# Changing a nanobody against a ribosomal L7Ae family protein

The target is a ribosomal L7Ae/L30e/S12e/Gadd45 family protein from Staphylococcus auricularis.

Target sequence: MMDTKIQNFLGLAMRARKVKSGESVILTDIKKQRIKLVIVAEDAAENTQKLMRNKCASYRIPIRIYGTRDALGQALGKAEAVNIGLTDQGFATKLMSMIDEYRKE

Starting nanobody, numbered sequentially along the chain: QVQLQESGGGLVQAGGSLRLSCAASGSIGGLHIWTWYRQAPGKQREWVATMLSSGMKFYASSVEGRFTLSRDNAKNTVYLQMNSLKPEDTAVYYCNLLIGTSEYWGQGTQVTVSS

Predicted starting complex, target first:
Amino acid sequence: MMDTKIQNFLGLAMRARKVKSGESVILTDIKKQRIKLVIVAEDAAENTQKLMRNKCASYRIPIRIYGTRDALGQALGKAEAVNIGLTDQGFATKLMSMIDEYRKE
Amino acid sequence: QVQLQESGGGLVQAGGSLRLSCAASGSIGGLHIWTWYRQAPGKQREWVATMLSSGMKFYASSVEGRFTLSRDNAKNTVYLQMNSLKPEDTAVYYCNLLIGTSEYWGQGTQVTVSS
């Protein structure tokens, strides 16, 4: 389901401590300008997607709807993940590039 | 206990090349991740490139196509070949090694690219 290169990159970002997960943590850190990219699972509830889109728009944080909760969870070594925030600009820029390139296929 | 030593930094004109080395002393058993970061004066440290123990490599967009990672497992050494250098590549370059949950940093090597 999720591209293998992207999955490995998310795992790298997690091990490098550049990833936050969990709605409350991400919302708090968005306000503090600590989040550089938000990923929301494709199978997240519509209200969750709307909340994150609205918050990211207000703080001018890029957002992507990508991956299922199971695939995101596996990349992070968790059972599932619905909301992920990258805290490093370099990792965020690279991840967006890979996601956007994958989708243009 | 692992210690990292960077080398290969220096002064070079724009368009030039340098090869950085990072040698680890001690054992690097199991899964490990080599990462290069850099920090210019007055700026935050930024990610440059990473090699996973599988050999899979990732590069920051600002350096992709110009910088190349390689390694010599017998010497516990990772290399960063930097080509087509630009003044904005000027920074102290730091080697980072992650083994399990343990993180090790080198002391850095200065790279200066003159225009």

Every structure and binding effect described here is computed rather than measured.

## L52F

The binder's L52, in CDR2, rests against target L12. What happens if it becomes phenylalanine? The variant ranks far lower, with no reliable pose. The ring may be too bulky for this spot.

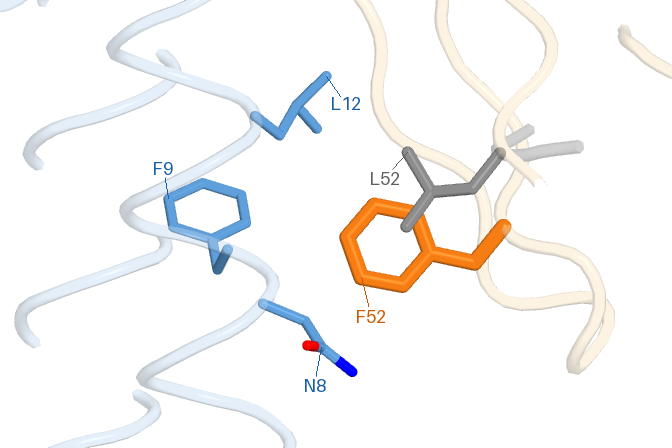
L52F near target N8, F9 and L12, with the old side chain gray, the new one orange and target residues blue. Only one of the repeated predictions is pictured each time, with dashes for its possible hydrogen bonds; the text follows the consensus of the predictions, so the two can differ.

## F58P and L98M

Binder F58, in CDR2, lies against target K5, N8, F9, L12 and M98, while binder L98, in CDR3, meets target R15. Can proline and methionine stand in? Predicted affinity is much lower, and placement is uncertain. Proline may distort the backbone, though either change could be responsible.

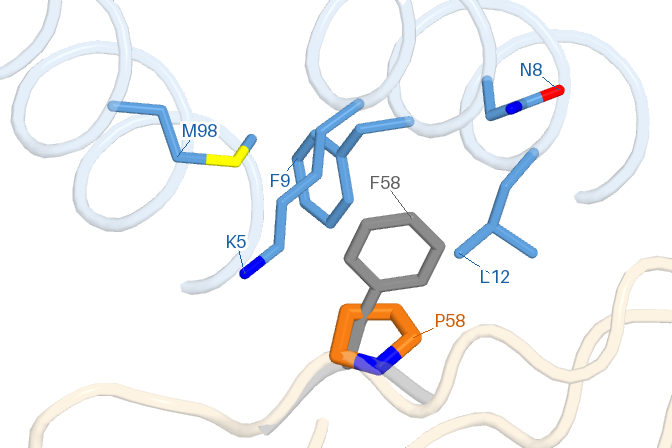
F58P overlaid on the parent's pose, by target K5, N8, F9, L12 and M98.

## L98S

What if serine replaces the leucine beside target R15? The variant underperforms badly in silico and finds no convincing pose. Leucine probably offers the arginine's aliphatic stem a surface that serine cannot.

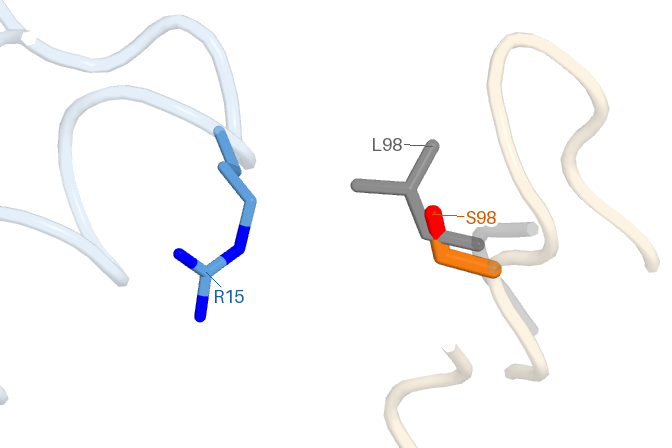
L98S beside target R15.

## L52I, L98N and T101N

Binder L52 and L98 contact target L12 and R15, and T101 in CDR3 grazes target R17. How do isoleucine and two asparagines fare? They come out far behind in the prediction, without a dependable pose. Losing leucine at 98 may be enough to explain it.

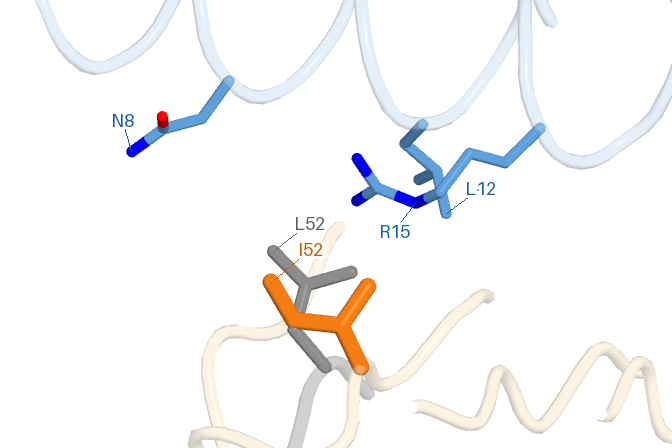
L52I near target N8, L12 and R15.

## T50I and F58L

CDR2 residues T50 and F58 both touch target L12. Does an aliphatic pair suit that patch? The modelled interaction gets much weaker, and the arrangement is unresolved. Hydrophobicity alone seems insufficient.

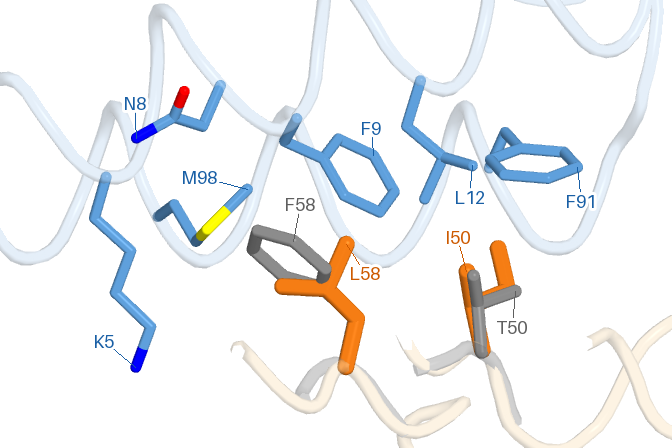
T50I and F58L overlaid on the parent's pose, near target F9, L12 and F91.

## F58I

Can isoleucine alone take over the binder ring's contacts around target F9? This variant ranks far lower and has no trustworthy pose. A short, branched chain probably cannot cover the same surface.

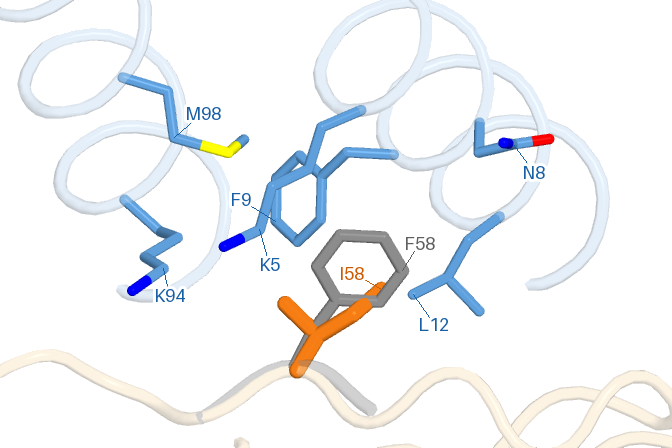
F58I overlaid on the parent's pose, near target F9, L12 and K94.

## T50Q, F58Q and L98G

These binder positions cover target L12, the F9 patch and R15. What do two glutamines and a glycine do there? Predicted affinity is far lower, with no settled placement. Disturbing several packing contacts together is the likely cost.

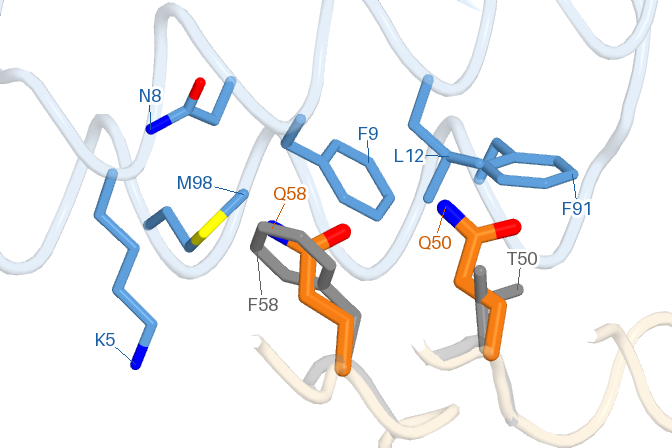
T50Q and F58Q overlaid on the parent's pose, near target F9, L12 and F91.

## L31F, F58N and T101A

Binder L31, in CDR1, has no lasting contact, F58 has a broad one, and T101 brushes target R17. How does this combination do? It falls well behind in the prediction, leaving the pose in doubt. Position 58 had most to lose, but its effect is not isolated.

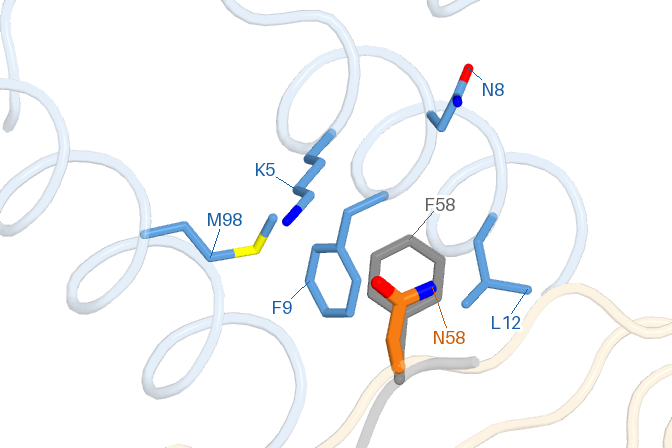
F58N near target K5, N8, F9, L12 and M98.

## H32Y, S53D and T101D

Binder H32 (CDR1) and S53 (CDR2) make no steady contact, and T101 only skims target R17. What comes of a tyrosine and two aspartates? The variant outperforms the parent in silico and replaces it.

None of the new residues holds a steady contact, but binder L52 now meets target N8, and G100 gains a backbone hydrogen bond to target R15. Added negative charge may suit this basic surface, though the contacts single out no one change.

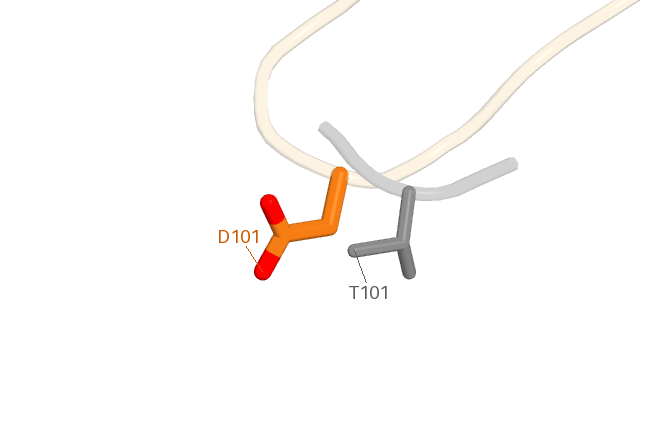
T101D, with no target residue close enough to draw.

## F58V and L98E

In this parent, F58 covers target K5, N8, F9 and M98, while binder L98 just reaches target R15. Will valine and glutamate serve? The modelled interaction gets far weaker, with no credible pose. Any attraction to the arginine apparently fails to offset lost packing.

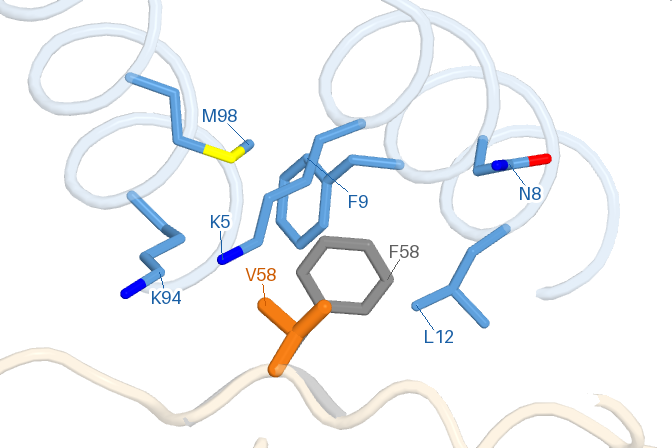
F58V overlaid on the parent's pose, near target F9, L12 and K94.

## T50F and L98E

What if that glutamate near target R15 comes with phenylalanine in place of T50, which touches target L12? The pair ranks much lower and cannot be placed reliably. Crowding at 50 is plausible, as is a cost from the glutamate.

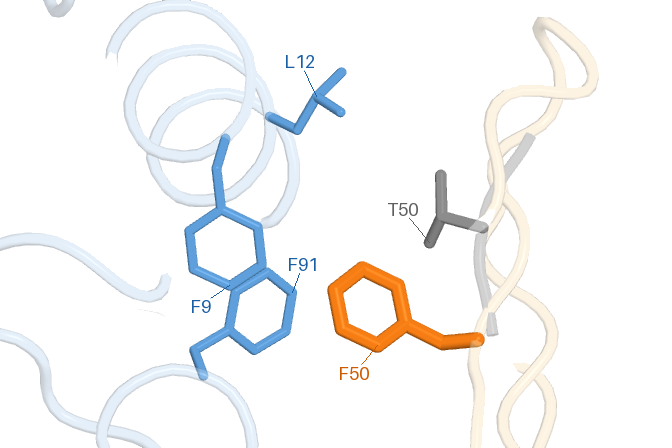
T50F near target F9, L12 and F91.

## L52R and L98M

Binder L52 lies against target N8, and L98 brushes target R15. How do arginine and methionine compare? Predicted affinity is lower, and the pose differs. Binder R52 sits close to target R15, while the new methionine meets target K5, N8 and F9. Repulsion between the arginines may contribute.

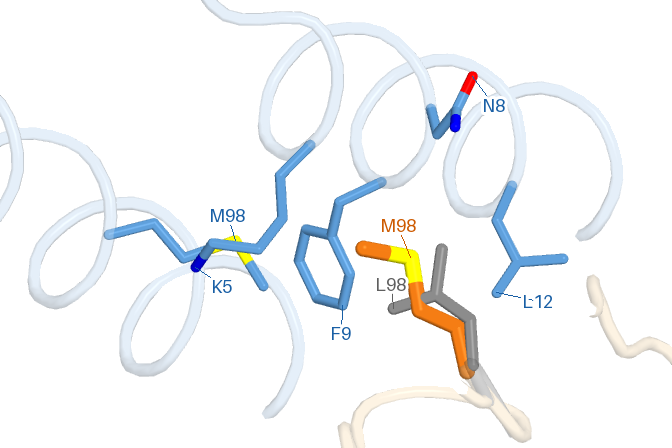
L98M near target K5, N8 and F9, with the parent overlaid on the variant's pose.

## T50L

What does leucine alone do in place of the threonine touching target L12? It underperforms heavily in silico, yielding no firm pose. Every replacement tried at 50 is larger than threonine, which suggests tight space.

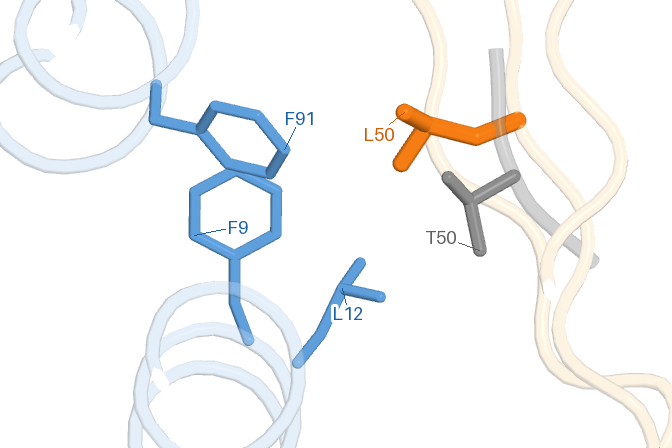
T50L near target F9, L12 and F91.

## G100P

Binder G100, in CDR3, makes a backbone hydrogen bond to target R15. Can proline take its place? The variant comes out far behind in the prediction. P100 makes no steady contact, and binder L52 leaves target N8, although L98 gains target A16. Proline's rigid backbone probably disfavors the shape that bond needs.

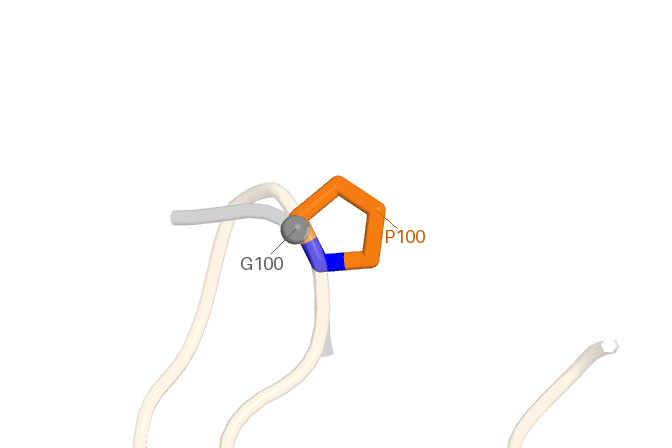
G100P with the parent overlaid on the variant's pose, and no target residue close enough to draw.

## I33V, L98P and G100R

Binder I33 in CDR1 rests on target R15, L98 grazes it, and G100 hydrogen-bonds to it. Where do these three changes lead? The variant ranks lower. V33 only brushes target L12 and R15, P98 brushes R15, and R100 brushes R17. The missing hydrogen bond and added positive charge may both matter.

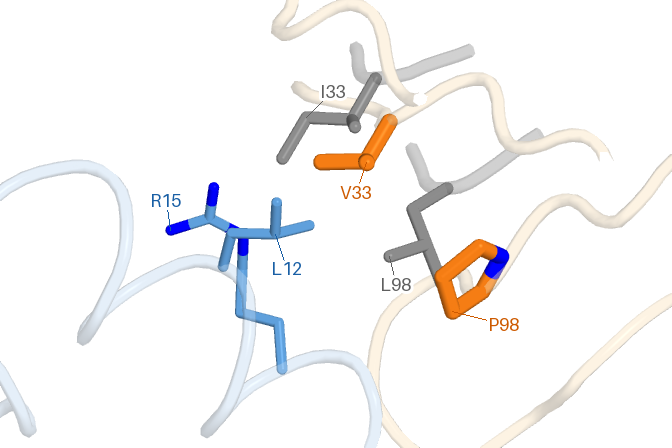
I33V and L98P near target L12 and R15.

## F58H, L98I and E103T

Binder F58 covers the target's F9 patch, L98 skims R15, and E103 in CDR3 forms a salt bridge with target R17. Are histidine, isoleucine and threonine tolerated? Predicted affinity is much lower, and the pose is undetermined. Altered packing and the lost charge pair are both candidates.

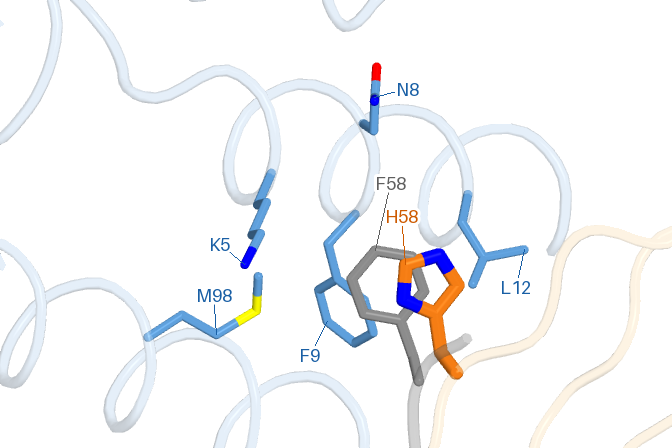
F58H near target K5, N8, F9, L12 and M98.

## F58E and Y59E

Next to F58 and its patch around target F9, binder Y59 makes a backbone hydrogen bond to target K94. What happens with glutamate at both? The modelled interaction gets stronger, and this variant becomes the parent.

The pose shifts. E58 lies against target F9 and L12 and forms a salt bridge with K94, while E59 keeps the backbone bond. Binder Y37 gains a hydrogen bond to target K18, D53 a salt bridge with R15, and M56 contact with L12. Binder W47, L52 and G100 lose their contacts with target K94, N8 and R15, respectively.

Glutamate may succeed at 58 by combining packing with a charge that the other replacements lack, but its share cannot be separated from Y59E.

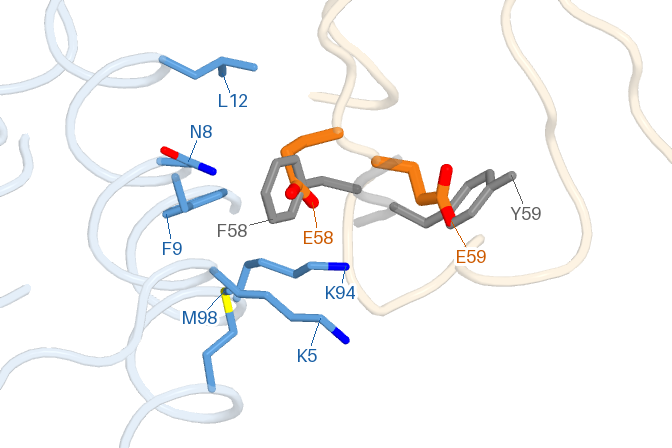
F58E and Y59E near target F9, L12 and K94.

## I33V

Binder I33 still rests on target R15. What does valine do on its own? The variant ranks higher and is kept. V33 touches target R15 and A16, and binder Y32 gains a backbone hydrogen bond to R15, while D101 loses a salt bridge with R17.

The smaller side chain may let CDR1 settle closer. The earlier result with valine could reflect its companion changes or the different parent.

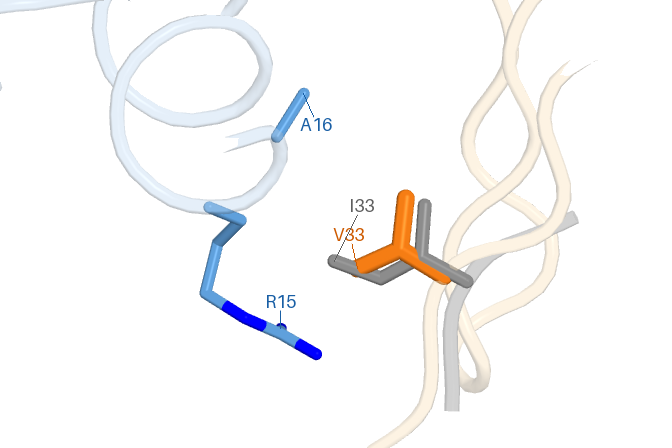
I33V beside target R15 and A16.

## What this target wants

The best design carries H32Y, I33V, S53D, F58E, Y59E and T101D. It ranks far higher than the start, and its interface is predicted with confidence.

Final sequence: QVQLQESGGGLVQAGGSLRLSCAASGSIGGLYVWTWYRQAPGKQREWVATMLDSGMKEEASSVEGRFTLSRDNAKNTVYLQMNSLKPEDTAVYYCNLLIGDSEYWGQGTQVTVSS

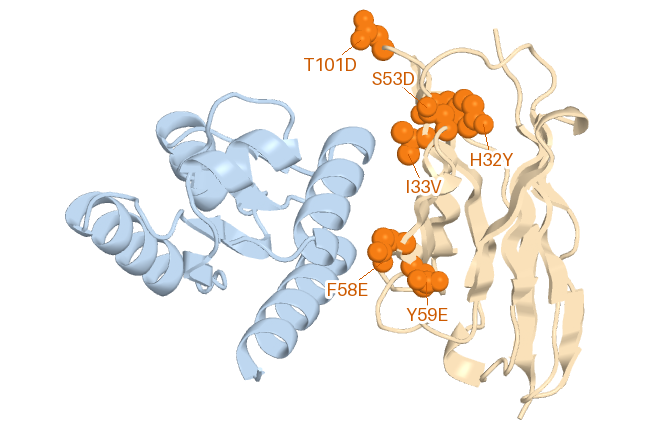
The final complex, with the target pale blue, the binder pale orange and changed side chains as orange spheres.

The predictions favor close packing on the target's helices. Binder framework residue W47 covers target F9, G90 and F91, while T50, L52, M56 and E58 surround target L12. Position 50 appears to need a small side chain and 52 does best as leucine. Valine at 33 fits against target R15 and A16, and leucine at 98 against A16 and R17.

They also favor acidic partners for the basic residues: binder D53 for target R15, and E58 and framework E64 for K94. Binder Y37 hydrogen-bonds to target K18, and backbone hydrogen bonds link binder Y32 to R15, E59 to K94, and G100 and D101 to R17.

The predictions argue against added bulk at binder positions 50 and 52, proline at 100, replacing L98, and probably extra positive charge near target R15 and R17. At 58, only phenylalanine and glutamate, the latter alongside E59, find support.